The surface of this target, an Arm DNA-binding domain-containing protein from Aliarcobacter butzleri, poses a mixed chemical problem. A binder must cover greasy side chains on a helix and neighboring strands while also finding partners for arginines and the exposed backbone of loops. Every structure and outcome here is computed, and no binding measurement contributes.

Target sequence: MASINILKDIQIKQAKPKDKNYSFNDGGGLRLKVTPGGNKIWEFYYTFNGKRRETTFKSYPIVTLENARIKRDEFLDLLAKGIDPISKNKEIKQEQLIDAQGMFLNVANE

Starting binder, an 89-residue minibinder: SKVIRELKKLVKKPNKSLREVIEELGKELSKDPELIGKATFLGMALDDFPGESDEKIIDAYEEYFRRYLKKYRKEREEIVRILREVFLQ

Predicted starting complex, target first:
Amino acid sequence: MASINILKDIQIKQAKPKDKNYSFNDGGGLRLKVTPGGNKIWEFYYTFNGKRRETTFKSYPIVTLENARIKRDEFLDLLAKGIDPISKNKEIKQEQLIDAQGMFLNVANE
Amino acid sequence: SKVIRELKKLVKKPNKSLREVIEELGKELSKDPELIGKATFLGMALDDFPGESDEKIIDAYEEYFRRYLKKYRKEREEIVRILREVFLQ
Repeated sequence: MASINILKDIQIKQAKPKDKNYSFNDGGGLRLKVTPGGNKIWEFYYTFNGKRRETTFKSYPIVTLENARIKRDEFLDLLAKGIDPISKNKEIKQEQLIDAQGMFLNVANE
Repeated sequence: SKVIRELKKLVKKPNKSLREVIEELGKELSKDPELIGKATFLGMALDDFPGESDEKIIDAYEEYFRRYLKKYRKEREEIVRILREVFLQ
């Protein structure tokens, strides 16, 4: 019995909206939520440092099953290294802002 | 290894479920920055398969460790062996 990469593309294509949200599990924290409005949204769930975390990878079919799995595997590789993927994105944005401020200071001193 | 030592302590206690053992192990390992990655993967199979048998959860756990914690082969094999011995006999 497969514990990861469980979904098949045909299941996603044939999934119809219901009265409430429901989800398909692909394993490794990756799920596809189907809303009553017919939206199909990739979600990633994990626990980091004792806290439950979740994020979205945008919607099917703009993000395909293959690409959602690639993104999941990138996040799982970071988690295996002890790096919280959500916190890493915030750090990258903050570092980019700090680098831009430093660039202005260096240019002004030239 | 510290993971195996803590696991062995936890499985010696009577009347603990697989979920309780894994949750308690994850909390203990999260105290050590070098073990946070391993602690993260401990709970993932429980979250993915919340109503499934212990066998399904341990199988998922083995697959997740094999895929994402490749360089700890002997350690992960011993963890799985202990869990199967304790919970699947």

The binder engages mainly through helices 3 and 4. Substitutions always refer to the binder, and each variant is built on and compared with the current lead, initially the starting design.

The first variant combines I to Q at position 36, D to E at 47 and E to R at 63. I36 rests on target F48. D47 hydrogen-bonds to target R31 and T47 and forms a salt bridge with R52, while E63 touches target S3 and I4. Note on this trio: predicted affinity weakens sharply. No reliable pose emerges, and the loss cannot be assigned to any one substitution.

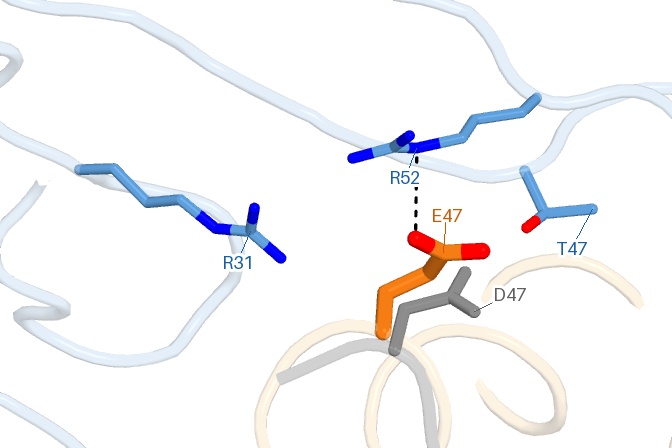
D to E at position 47 near target R31, T47 and R52, with the old side chain gray, the new one orange and target residues blue. Dashes in these pictures mark polar contacts in a single prediction; the text counts only contacts that most of the models share.

Next come F to A at position 49 and R to D at 67. F49, in a loop, covers target S3 and I6, and R67 lies against target I4. The computed outcome is a much less stable complex, with no dependable placement. Both substitutions shorten side chains that cover the target's N-terminal segment, so lost packing is a plausible cause.

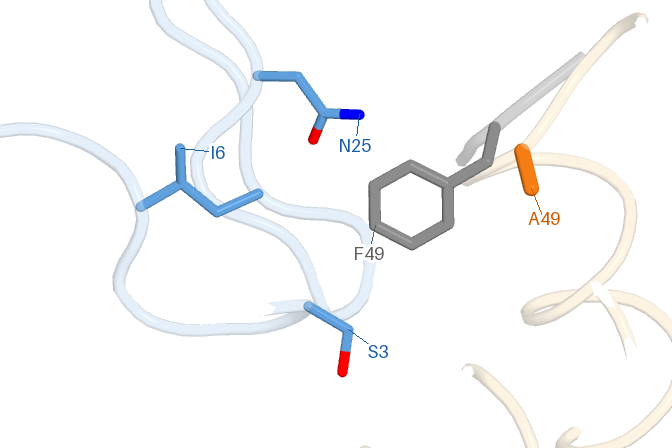
F to A at position 49, with target S3, I6 and N25.

R to W at position 67 changes only that neighbor of target I4. In summary, predicted binding moves downward. The pose is uncertain, but a rigid indole may be a poor replacement for a flexible, positively charged chain.

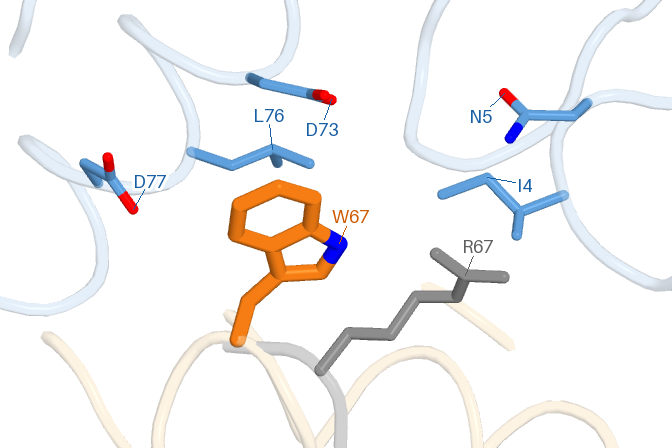
R to W at position 67, with target I4, N5, D73, L76 and D77.

I to K at position 36 replaces the branched side chain on target F48. The likely effect is much stronger modelled binding, and this variant becomes the current lead. K36 keeps F48, reaches target G82 and hydrogen-bonds to target N49. Elsewhere, binder M44 gains target G29 and Y46, and binder D48 forms a salt bridge with target R31. The site appears to suit a chain with a nonpolar stem and a polar tip.

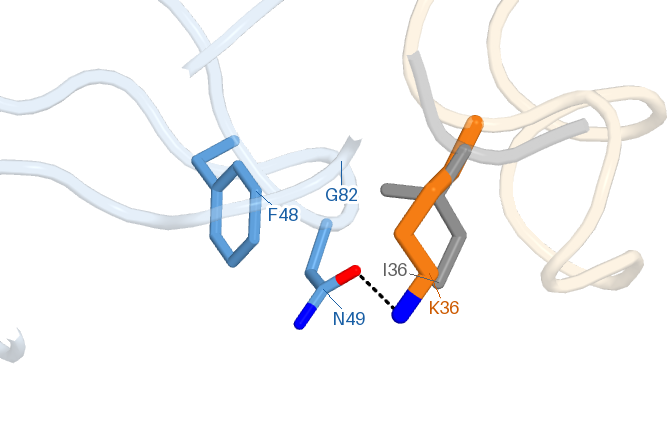
I to K at position 36, with target F48, N49 and G82.

D to Q at position 48 is paired with E to I at 63. Besides pairing with target R31, D48 lies against G27 and hydrogen-bonds to N25 and the backbone of G28 and G29. E63 bonds to the backbone of target S3. The pair seems to diminish predicted affinity greatly, leaving the binding geometry unresolved. Each substitution removes a carboxylate that engages backbone, and either could be responsible.

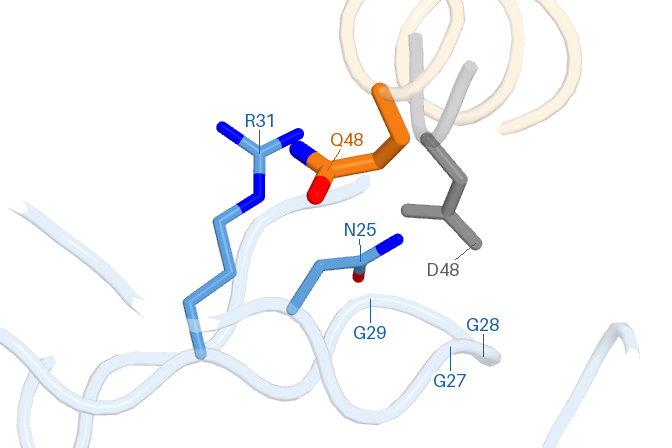
D to Q at position 48, overlaid on the lead's pose, with target N25, G27, G28, G29 and R31.

S to E at position 30 alters a helix 2 residue that only grazes target N49 and G50. The computed call is that binding is far down. E30 meets N49 and bonds to the G50 backbone, but binder K36 loses target F48 and G82, and binder M44 loses G29. In this background, the new bond may come at the expense of neighboring packing.

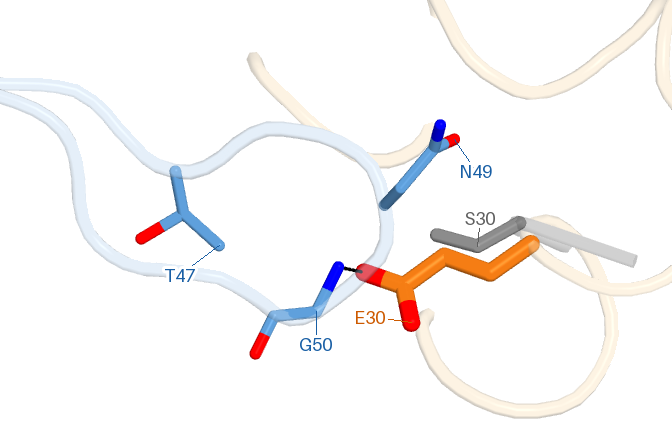
S to E at position 30, with target T47, N49 and G50.

D to S at position 48 swaps the carboxylate at the target's G27–G29 loop for a hydroxyl. Note here: predicted affinity weakens severely. The binder has no convincing placement. Serine is probably too short, and lacks the charge, to hold the loop as aspartate does.

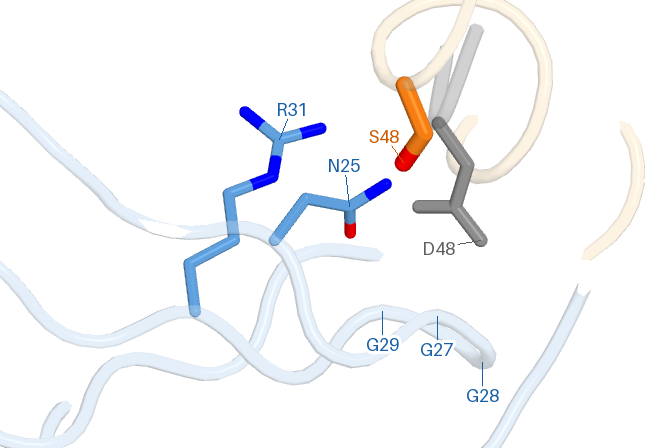
D to S at position 48, overlaid on the lead's pose, with target N25, G27, G28, G29 and R31.

F to Y at position 41 comes with R to G at 67. F41 sits on target L76 and A80, and R67 on target I4. The predicted outcome is a heavily destabilized complex of uncertain geometry. Tyrosine may bring a hydroxyl into a greasy patch, while glycine removes a side chain and tends to loosen helices. Their contributions are not separable.

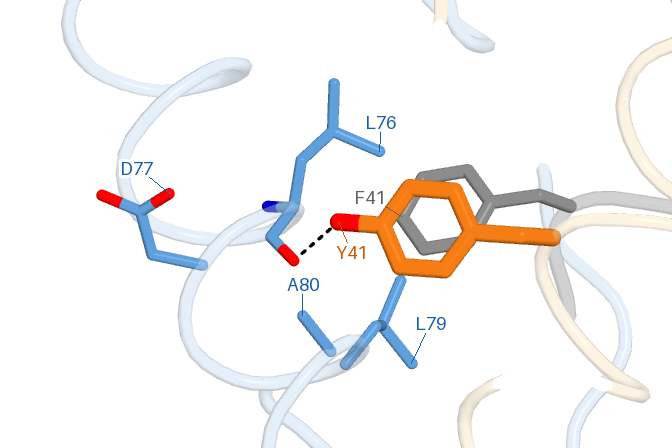
F to Y at position 41, with target L76, D77, L79 and A80.

D to N at position 48 keeps the size of the residue against target G28 and G29 but removes its charge. In summary, expected binding heads steeply downward, and no trustworthy pose results. Since shape barely changes, the carboxylate itself probably matters, accepting backbone hydrogen bonds beside the positive target R31.

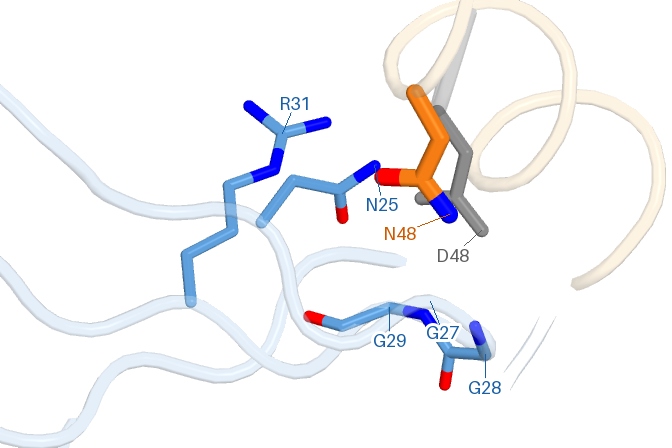
D to N at position 48, overlaid on the lead's pose, with target N25, G27, G28, G29 and R31.

Another variant joins D to E at position 47, D to T at 48 and K to M at 56. The aspartates engage target R52, R31 and the glycine loop, and K56 bonds to the backbone of target A2. The likely effect is far weaker modelled binding, without a settled pose. Losing D48 could suffice, given the serine and asparagine results.

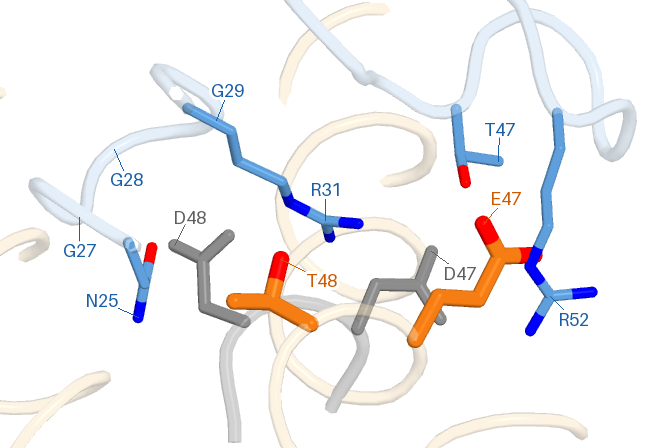
D to T at position 48 and D to E at 47, overlaid on the lead's pose, with target N25, the G27–G29 loop, R31, T47 and R52.

On helix 4, K to E at position 56 accompanies D to N at 59 and A to L at 60. K56 holds the target A2 backbone, while the other two merely brush target S3. Together they seem to diminish predicted affinity drastically, and the docking is unreliable. Glutamate cannot donate lysine's hydrogen bond and leucine may crowd S3, though neither is tested alone.

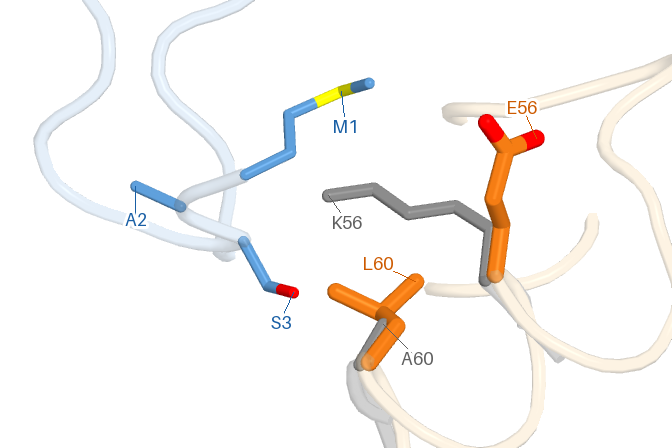
K to E at position 56 and A to L at 60, overlaid on the lead's pose, with target M1, A2 and S3.

S to E at position 30 now appears with K to Q at 36 and G to A at 37. S30 skims target N49 and G50, K36 contacts F48, N49 and G82, and G37 hardly reaches L79, A80 and G82. The computed call is that binding is up, making this the current lead. E30 bonds to the G50 backbone, Q36 keeps F48 and bonds to the N49 backbone, and A37 settles against A80. Alanine may also steady the helix. E30 and Q36 each appear in earlier losing variants, so their value probably depends on context.

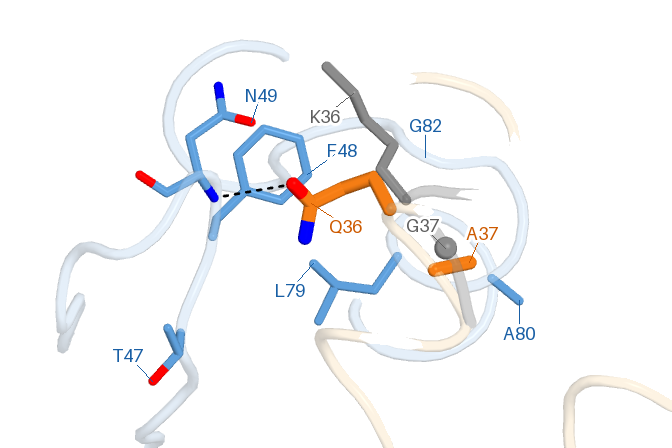
K to Q at position 36 and G to A at 37, with target T47, F48, N49, L79, A80 and G82.

F to L at position 49 is combined with K to L at 56, replacing contacts with target S3 and I6 and with A2, respectively. Note on this pair: predicted affinity weakens greatly. The pose is poorly defined. As with alanine at 49, losing the broad ring may matter, but the second substitution clouds that inference.

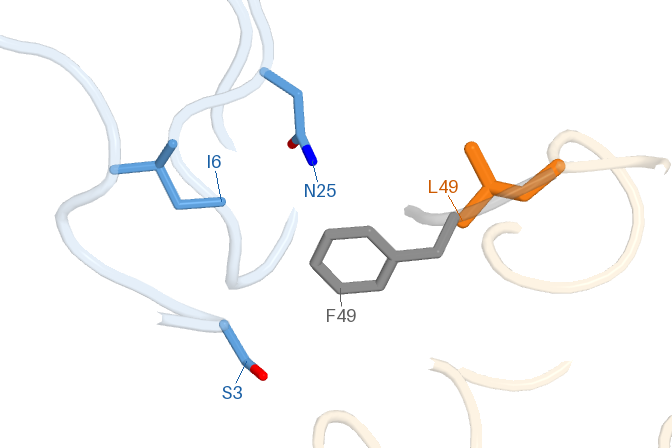
F to L at position 49, overlaid on the lead's pose, with target S3, I6 and N25.

I to V at position 57 comes with L to M at 69. I57 has no consistent contact with the target, and L69 touches target A80. The predicted outcome is a more stable complex, and the current lead takes both substitutions. V57 still makes no lasting contact, M69 stays on A80, and binder F41 gains target L79. A subtle repacking is possible, but the contacts do not show which substitution helps.

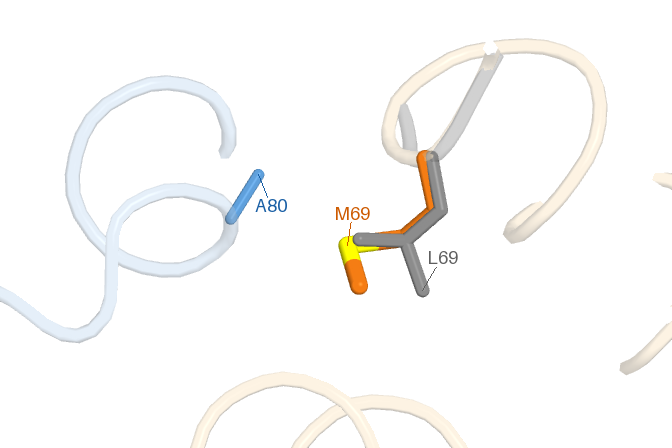
L to M at position 69, with target A80.

E to W at position 30 and A to I at 37 enlarge the residues at target G50 and A80. In summary, predicted binding goes far downward. W30 spreads over target T47 through G50, and I37 adds target L79. However, binder Q36 loses F48, binder F41 loses L76 and L79, and binder R19 comes near the like-charged target R52. The added bulk probably displaces established packing.

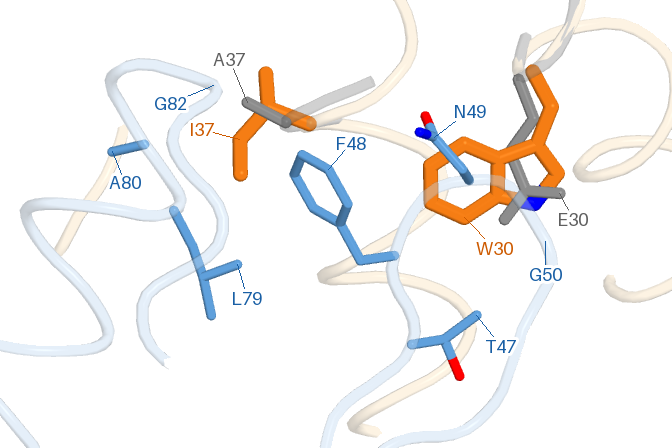
E to W at position 30 and A to I at 37, with target T47 through G50, L79, A80 and G82.

T to L at position 40 replaces a residue that touches target L79 and hydrogen-bonds to the target T47 backbone. The likely effect is much weaker modelled binding. L40 keeps L79 but cannot make that bond, while binder F41 loses L79 and binder E63 loses its packing against target S3. A small side chain with a hydroxyl apparently suits this boundary between strand and helix.

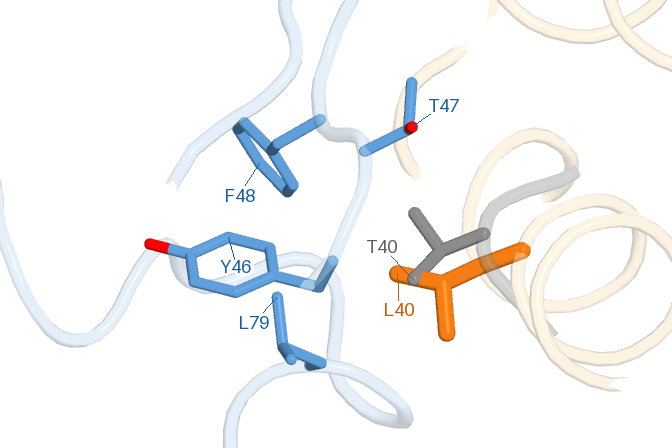
T to L at position 40, with target Y46, T47, F48 and L79.

M to L at position 44 is paired with K to V at 56. M44 spans target G28, G29, Y46 and L76, and K56 bonds to target A2. The pair seems to leave predicted affinity about intact, and the current lead stays. L44 retains only G28 and binder M69 loses A80, but V56 and binder F49 both pick up target M1. These changes may offset each other, and the K56 bond appears dispensable here.

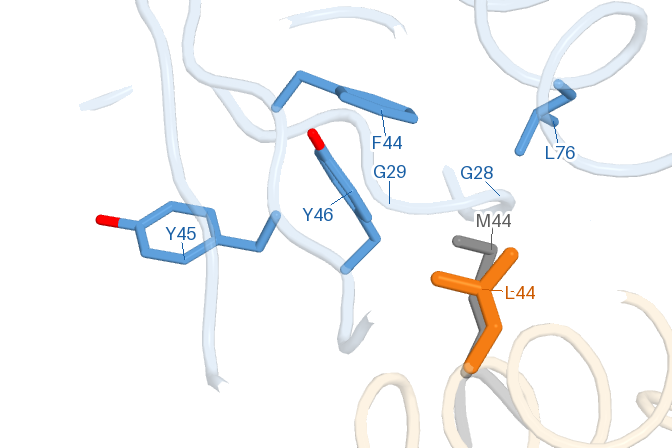
M to L at position 44, with target G28, G29, F44, Y45, Y46 and L76.

M to L at position 44 also appears with E to L at 30 and R to K at 67. M44 bridges the target's glycine loop and L76, E30 bonds to the G50 backbone, and R67 covers I4. The computed call is that binding is far down. L30 touches N49 without the G50 bond, L44 again keeps only G28, and K67 leaves I4, just skimming N5 and D73. Several losses probably add up.

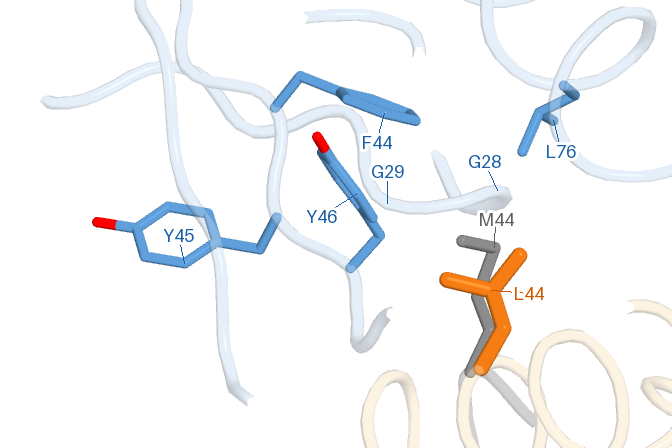
M to L at position 44 in this triple variant, with target G28, G29, F44, Y45, Y46 and L76.

The best design overall carries S to E at position 30, I to Q at 36, G to A at 37, I to V at 57 and L to M at 69. It is predicted to bind far better than the start, with a confidently modelled interface.

Final sequence: SKVIRELKKLVKKPNKSLREVIEELGKELEKDPELQAKATFLGMALDDFPGESDEKVIDAYEEYFRRYMKKYRKEREEIVRILREVFLQ

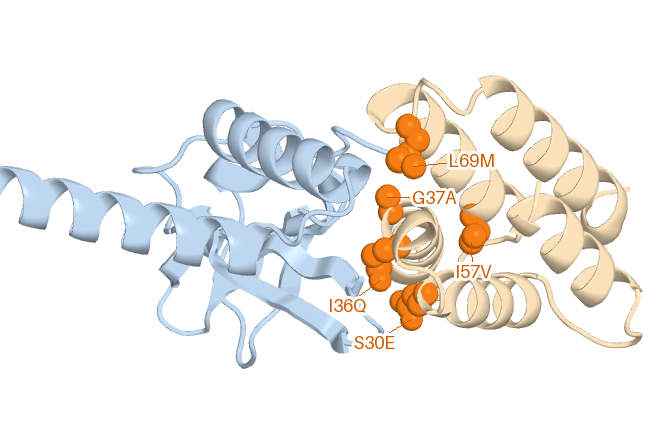
The final complex, with the target pale blue, the binder pale orange and side chains that differ from the start as orange spheres.

Against this target, the predictions most clearly favor aspartate at binder position 48, facing the glycine loop, and threonine at 40, reaching the T47 backbone. Position 36 favors a long, polar-tipped chain that covers target F48 and bonds to N49. Glutamate at 30 is favored only in company with Q36 and A37.

The best models also keep binder F41, M44 and M69, with a small A37, over the nonpolar target patch of L76, L79 and A80, and binder D47 at target R52. Binder F49, E63, Y64, R67 and Y68 cover the target's N-terminal segment, though Y64 and Y68 are never varied and most of the others change only in combinations. The predictions argue against neutralizing D48, putting leucine at 40 or tryptophan at 67, and adding bulk at 30 and 37 together, where new contacts come at the cost of existing ones.